The target was a response regulator receiver domain-containing protein from Stigmatella: MRTRPRVLVLNGSEDLLEVLSEVLEMAGFEVQTARIPDLERGRVDVRELFRSFEPRAVVFDLSLPYKRSWDFLQRVKALPEAQGRAFVITTANARAAAHLTGPDALELVLKPYDLAELTRRVAHAVDMPLDAEDAPRWGPDLRTH

The starting antibody Fv, numbered sequentially along each chain, was: VH: QVQLQQSRAELARPGASVKMSCKASGYNFELFATQWVKQRPGQALEWIGYILALFDYTKNNQKFKDKATLTADKSSSTAYMQLSSLTSDDSAVYYCARRNVYRGYWGQGTTLTVSS VL: DIVLTQSPAILSVTPGDSVSLSCRASQSVFNNLHWYQQRSHESPRLLITYATTLASGIPSRFSGNGSGTDFTLNINSVETEDFGMYFCQQKSGGIITFGGGTKLEIK

Predicted complex (target, then binder):
Amino acid sequence: MRTRPRVLVLNGSEDLLEVLSEVLEMAGFEVQTARIPDLERGRVDVRELFRSFEPRAVVFDLSLPYKRSWDFLQRVKALPEAQGRAFVITTANARAAAHLTGPDALELVLKPYDLAELTRRVAHAVDMPLDAEDAPRWGPDLRTH
Amino acid sequence: QVQLQQSRAELARPGASVKMSCKASGYNFELFATQWVKQRPGQALEWIGYILALFDYTKNNQKFKDKATLTADKSSSTAYMQLSSLTSDDSAVYYCARRNVYRGYWGQGTTLTVSS
Amino acid sequence: DIVLTQSPAILSVTPGDSVSLSCRASQSVFNNLHWYQQRSHESPRLLITYATTLASGIPSRFSGNGSGTDFTLNINSVETEDFGMYFCQQKSGGIITFGGGTKLEIK
């Protein structure tokens, strides 16, 4: 039986967490979400989240204020429990994100059809091919967006 | 405010089909999956399936594959479920729900009674 | 399919008692396990998400623990409005399953 790669989605928006979770599950991932403010305040233990879920990739939303968001991302990446995980960065500000460097950075301007691009970037980050004929019941729009 | 409004109670005869509705308001309907759940009196909840209108994508519990057909109309923000070849085992309350891992959004339920 | 087994099926208590409800998954669901309350003639209400996180507006007398296959919902000092059905629910591979439920009733 093929194991579904695990993806942790971190965002400030409950609605985006829900949308991204559904789209990535359609794409063949096992998904868990957390709100970034809950992690920042310690309401959800980020180290325990990595230990209990063991994600192969983390989708992190880089948002305003960008310095605070960036600093928090660096603290998360520095955790021992986060070592060896791929990080896929999303942001509404492609210009600010274009100054990010590193093998795990990516840009995303979220629109209804940009969800397919996010899915492709996550699949690439965990070395998982996406193919409608090989994947269970994927909608045709997912492959073209 | 998020609201899911379901259609009125249905009375049907064995062998017939019924189509019930779930009208969403207070959010962008096409971006969020609408789930359908069955509950017979005094029994546990059974997941039927969901529809994600943006991609016209459905996923069904295998048990309901030939029983329930899920559709959606993006322009009216309404999800539909058609139940076919009705039997007395189909008598139940049917809920629609929007999946949200921090808040549960559920319709009020539609009661279906199948009797001769 | 992943099977969720809840125990006990019925739990009779007096207001003020503290109780624990069990949910066991047939295979690991990590922490993707959620708890619902359903009062008579009402739609289900989300109590706990991701095994341990209180949903919005839920009193702190409710708590959850567990991961993998064994999960517990705790109610400290049951109040009269707490009587009803409690269900666990999981999602894995896009498939949702519910437990059979525990009825919490007044003794």

Nothing was measured experimentally; all structures and binding effects were computational predictions.

## Trial 1: VH A33 and VL L54

VH A33→K replaced an alanine resting against the target's E22, and VL L54→Q a leucine with no lasting contact. The predicted grip loosened greatly, so the starting design remained the parent. No reliable pose emerged, leaving the loss unexplained.

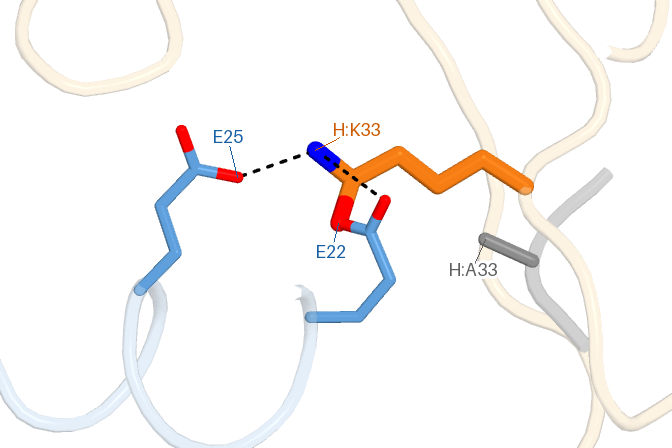
VH A33→K with target E22 and E25, showing the old side chain in gray, the new in orange and the target in blue. Only one of the repeated predictions is pictured each time, with dashes for its possible hydrogen bonds; a bond that most other predictions lack is treated as absent in the text.

## Trial 2: VH F55 and VL N31

VH F55→Y added a hydroxyl to a ring lying on target M26, while VL N31→T replaced a hydrogen-bond partner of target Q32. The variant was predicted to bind more tightly and became the parent. Both contacts survived, and VL Y50 gained packing against target T33. These conservative mutations may have refined the fit, though neither could be credited alone.

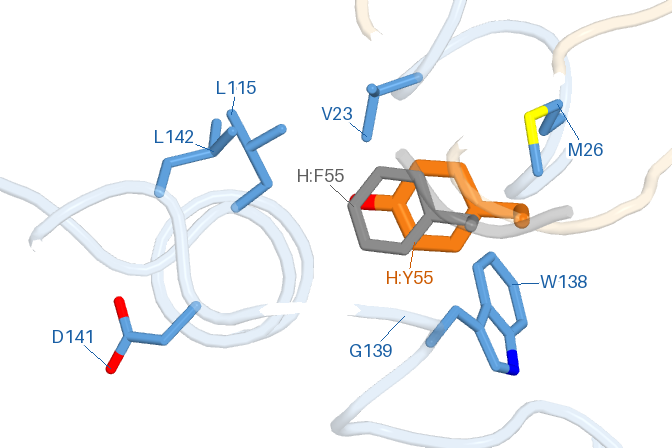
VH F55→Y with target residues including V23, M26 and W138.

## Trial 3: VH Y55 and R103

VH Y55→R replaced the ring on target M26, and VH R103→L an arginine salt-bridged to target E14. Together they weakened modelled binding and were dropped. The pose shifted and the bridge disappeared. VH R55 still reached M26 but lay near target R137, so repulsion probably compounded the lost attraction.

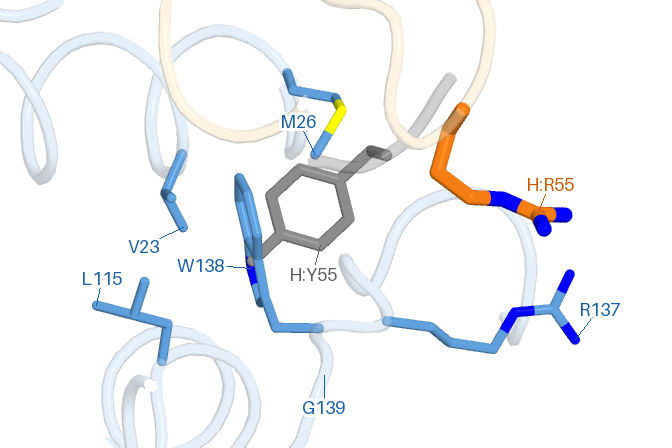
VH Y55→R with target residues including M26, R137 and W138.

## Trial 4: VH F32 and Y102, VL F30

VH F32→R, VH Y102→L and VL F30→K replaced three aromatic residues. On the target, the first had touched D15, E18 and V19, the second E14, L17 and R35, and the third R6 and F53. Far weaker binding was expected, and the parent stood. In a shifted pose, the arginine only grazed the target and the other two held no steady contact, suggesting that broad ring surfaces had helped seat the antibody.

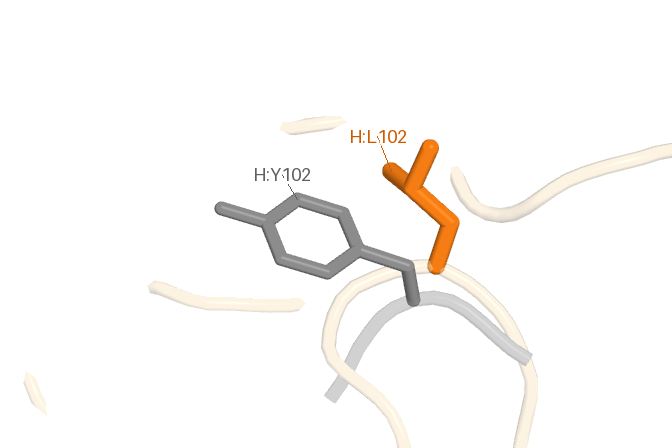
VH Y102→L, with the parent laid onto the new pose.

## Trial 5: VH L54 and N100

VH L54→I altered a residue that brushed target L115, and VH N100→S shortened one that lay against target E18 and hydrogen-bonded to it. Predicted binding rose, and both mutations were carried forward. The isoleucine made no steady contact, the serine kept the hydrogen bond, and VH R99 gained salt bridges to target E22 and E25. A smaller neighbor may have let that arginine settle against the acidic helix.

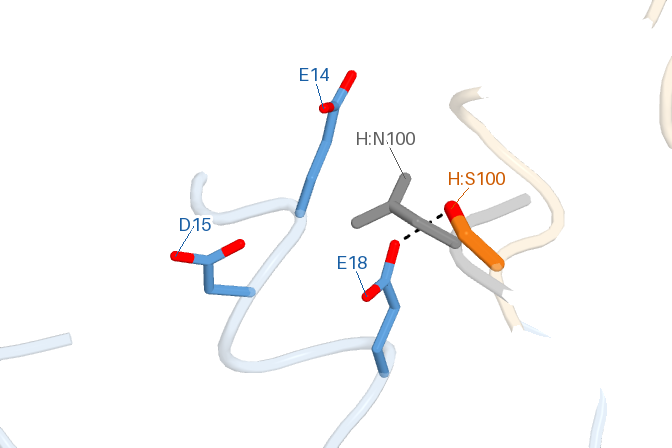
VH N100→S with target E14, D15 and E18.

## Trial 6: VH Y55 and R99

VH Y55→F took the hydroxyl from a ring touching target V23, M26 and P136, while VH R99→N replaced the arginine bridging target E22 and E25. The prediction was far worse, and neither was kept. The pose shifted, with the phenylalanine against target M26, R137 and W138 and the asparagine scarcely reaching target E18. The lost bridges were a likely cause, although the hydroxyl may also have mattered.

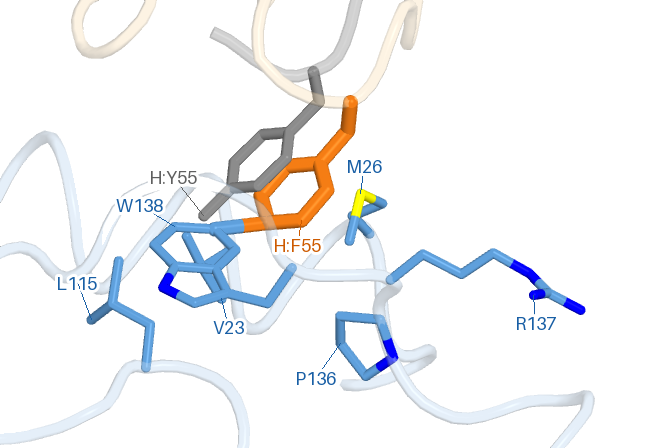
VH Y55→F with target residues including M26, P136 and W138.

## Trial 7: VH L31 and VL G93

VH L31→Y enlarged a residue skimming target V19 and L142, and VL G93→N replaced a glycine whose backbone hydrogen-bonded to target E30. The modelled grip loosened sharply, and the parent was retained. The antibody bound in another pose, with the tyrosine at target S13, L16 and D61 and the asparagine disengaged. The E30 bond may have depended on glycine's small size or flexibility.

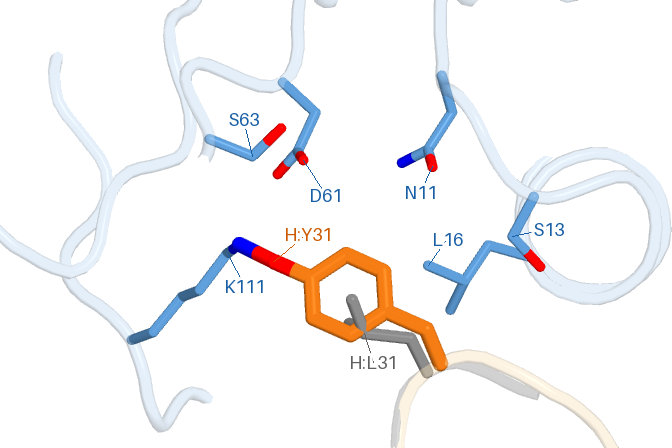
VH L31→Y near target S13, L16 and D61, with the parent laid onto the new pose.

## Trial 8: VH R98 and VL G93

VH R98→Y replaced an arginine paired with target D15 and E18, and VL G93→D the glycine bonded to target E30. The variant was predicted to be far looser than the parent and was set aside. The pose changed, and neither position kept its partners. Removing a positive charge and adding a negative one plausibly suited this acidic surface poorly.

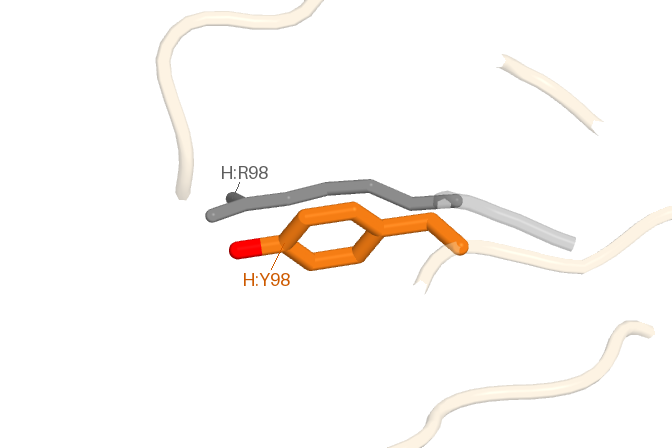
VH R98→Y, with the parent superimposed on the new pose.

## Trial 9: VL F30 and T31

VL F30→Y modified the ring against target R6 and F53, while VL T31→N replaced a residue bonded to target Q32 through both backbone and side chain. The pair left computed binding about the same and was not adopted. The tyrosine additionally touched target S52, but the backbone bond to Q32 and the packing of VL Y50 against target T33 were lost. Small gains and losses may have cancelled.

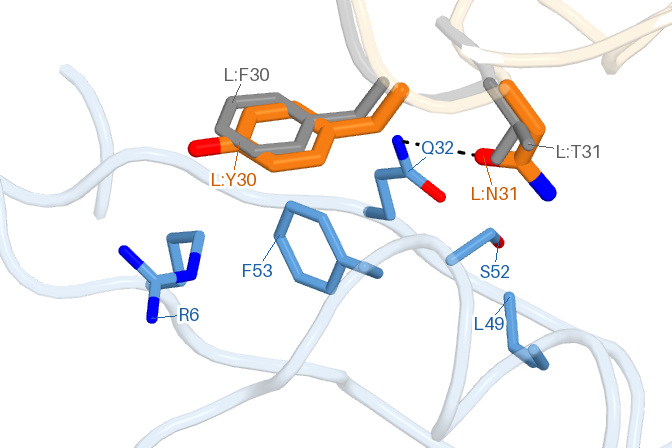
VL F30→Y and VL T31→N with target R6, Q32, L49, S52 and F53.

## Trial 10: VH Y57, VL V29 and S92

VH Y57→R replaced a ring on target M26, VL V29→T a residue grazing target Q32, and VL S92→F a hydrogen-bond partner of target R4. Much weaker binding was expected, so the parent stayed. The arginine still touched M26, the threonine had no steady partner, and the phenylalanine traded the R4 bond for packing against target E30. The pose shifted and VH R99 lost its bridge to target E25, perhaps because the new bulk displaced the loops.

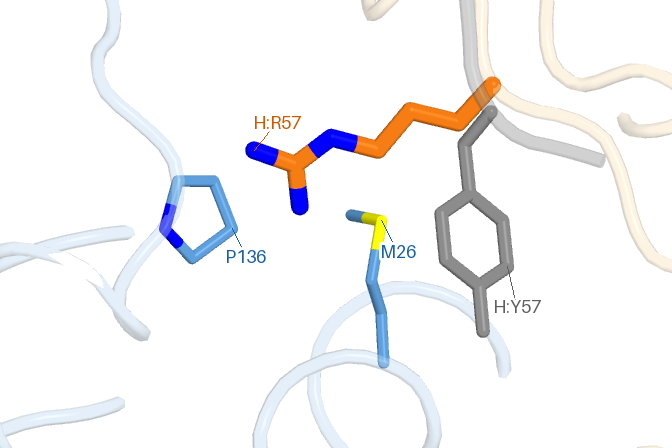
VH Y57→R with target M26 and P136.

## Trial 11: VH Y102 and VL G93

VH Y102→R replaced a tyrosine nestled among target E14, L17, T33 and R35 and hydrogen-bonded to T33 and A34. VL G93→P replaced the glycine bonded to target E30. Predicted binding fell steeply, and both were discarded. In a different pose, neither residue kept those contacts. Proline restricts the backbone and lacks an amide hydrogen, while arginine probably could not reproduce the ring's fit, so either could have been responsible.

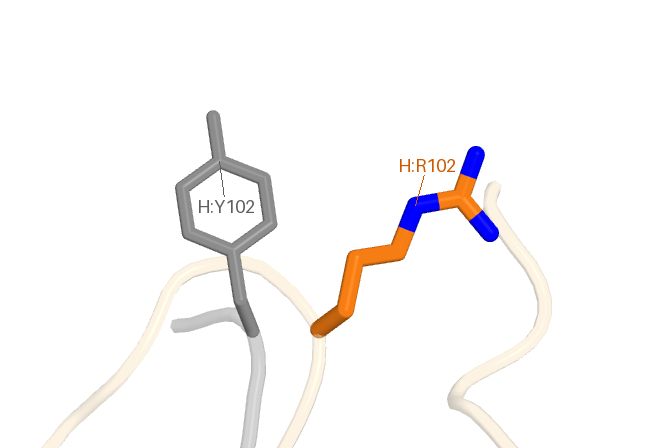
VH Y102→R, with the parent laid onto the new pose.

## Trial 12: VH A33, VL F30 and K91

VH A33→G trimmed a residue against target E22, VL F30→Y modified the ring on target R6 and F53, and VL K91→R replaced a lysine salt-bridged to target E25. The prediction was better, and all three entered the parent. The glycine only brushed E22, the tyrosine kept the ring's contacts, and the arginine bridged both E22 and E25. VH L52 and R99 also gained packing against E22. Arginine's broad charged group and the room left by glycine may both have helped.

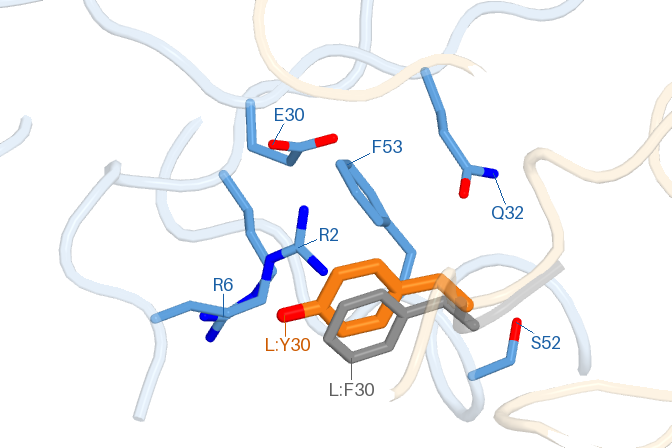
VL F30→Y with target residues including R6, S52 and F53.

## Trial 13: VH L31 and VL Y50

VH L31→M changed a residue skimming target V19. VL Y50→F altered a tyrosine that lay on target Q32 and T33 and hydrogen-bonded to the latter's backbone and side chain. The predicted grip slackened greatly, and the parent stood. The methionine made only glancing contacts, while the phenylalanine kept the packing without the hydrogen bonds. VL T31 and N32 also lost backbone bonds to target Q32, suggesting that the hydroxyl had supported a wider network.

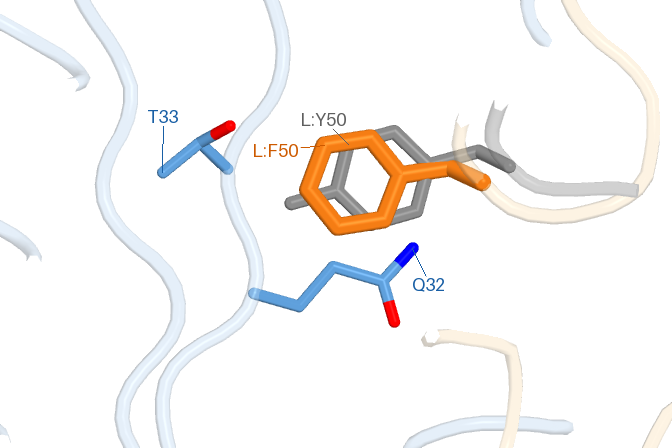
VL Y50→F with target Q32 and T33.

## Trial 14: VL T31 and G93

VL T31→G and VL G93→K changed residues hydrogen-bonded to target Q32 and E30, respectively. The variant was modelled as far looser and was not retained. The pose changed, leaving the new glycine disengaged and the lysine just reaching target E18 and E25. Even a charge complementary to the target apparently could not offset the lost bonds along its strand.

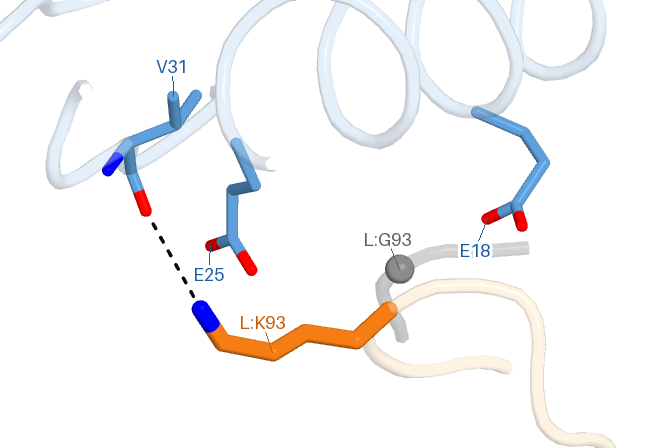
VL G93→K near target E18, E25 and V31, with the parent laid onto the new pose.

## Trial 15: VH R98 and VL N32

VH R98→E reversed a charge paired with target D15, and VL N32→T replaced an asparagine hydrogen-bonded to target V31 and Q32. The pair greatly weakened predicted binding and was dropped. The antibody took another pose, with neither new residue steadily engaged. Repulsion from the acidic helix and threonine's shorter reach were both plausible causes.

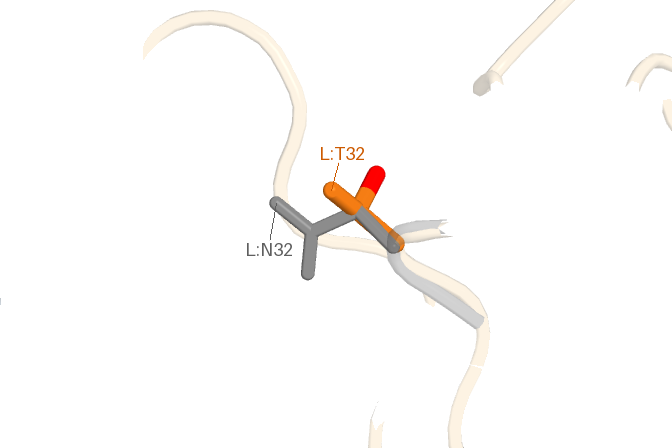
VL N32→T, with the parent superimposed on the new pose.

## Trial 16: VH L31 and Y102, VL G94

VH L31→W and VL G94→H enlarged residues grazing target V19 and E25, respectively, while VH Y102→L replaced the tyrosine engaging target E14, L17, T33 and A34. Far weaker binding was expected, and the parent remained. In a different pose, the tryptophan met target L16 and L110, and the histidine bonded to target E18 and E25. The leucine held no steady contact, and the new interactions apparently could not replace the old.

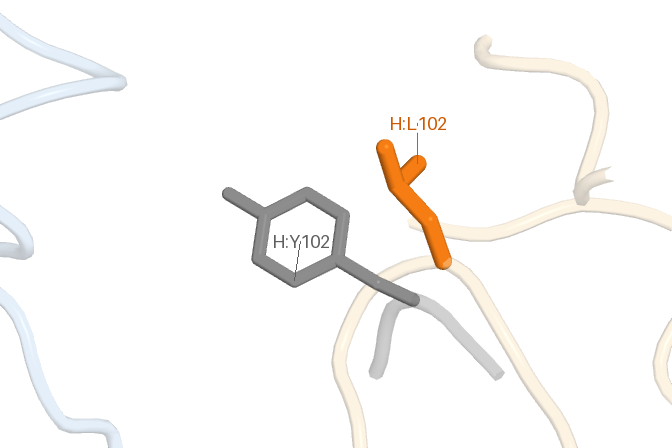
VH Y102→L, with the parent laid onto the new pose.

## Trial 17: VH Y55 and VL G94

VH Y55→M replaced a ring touching target V23, M26, W138 and G139, and VL G94→Y a glycine brushing target E25. Computed binding went down, and neither was kept. The methionine retained only W138, while the new tyrosine lay against target E25 and M26. The lost ring packing may have outweighed that addition.

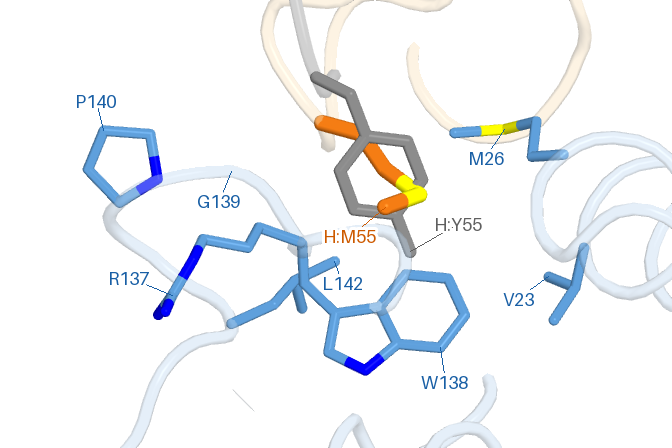
VH Y55→M with target residues including V23, M26, W138 and G139.

## What the predictions favored

The best design came from trial 12 and was predicted to bind far better than the start, with a confidently modelled interface. It carried VH A33→G, L54→I, F55→Y and N100→S, together with VL F30→Y, N31→T and K91→R: VH: QVQLQQSRAELARPGASVKMSCKASGYNFELFGTQWVKQRPGQALEWIGYILAIYDYTKNNQKFKDKATLTADKSSSTAYMQLSSLTSDDSAVYYCARRSVYRGYWGQGTTLTVSS VL: DIVLTQSPAILSVTPGDSVSLSCRASQSVYTNLHWYQQRSHESPRLLITYATTLASGIPSRFSGNGSGTDFTLNINSVETEDFGMYFCQQRSGGIITFGGGTKLEIK

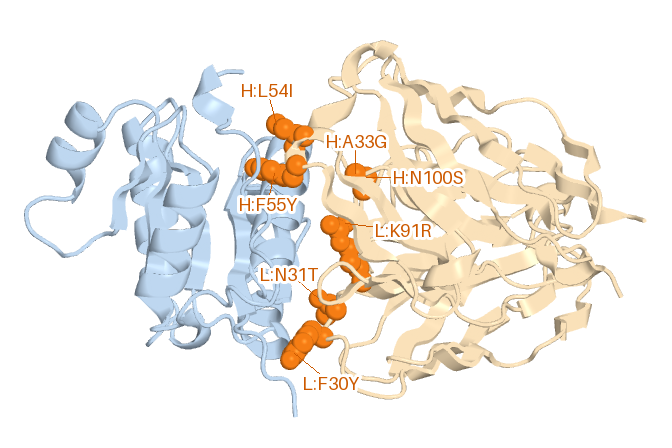
The final complex, with the target pale blue, the binder pale orange and side chains differing from the start as orange spheres.

Because mutations always came in groups, preferences at single positions remained inferences. Along the target's acidic helix, the predictions favored arginines: VH R103 at E14, VH R98 at D15, and VH R99 and VL R91 at E22 and E25. The small, polar VH S100 served target E18.

The target's strand from E30 to A34 called for hydrogen-bond partners, supplied by VL T31, N32 and S92, the backbone of VL G93, and the tyrosines VL Y50 and VH Y102. Aromatic rings suited the other patches, with VH F32 over target D15, E18 and V19, VH Y55 and Y57 around target M26, and either tyrosine or phenylalanine at VL 30 against target R6 and F53.

The predictions argued against removing or reversing the positive charges, placing arginine near target R137, replacing the interface rings with nonaromatic side chains, or losing the VL Y50 hydroxyl. Every variant that added bulk at VL 92 to 94 also fared worse, and all those that replaced VL G93 changed pose.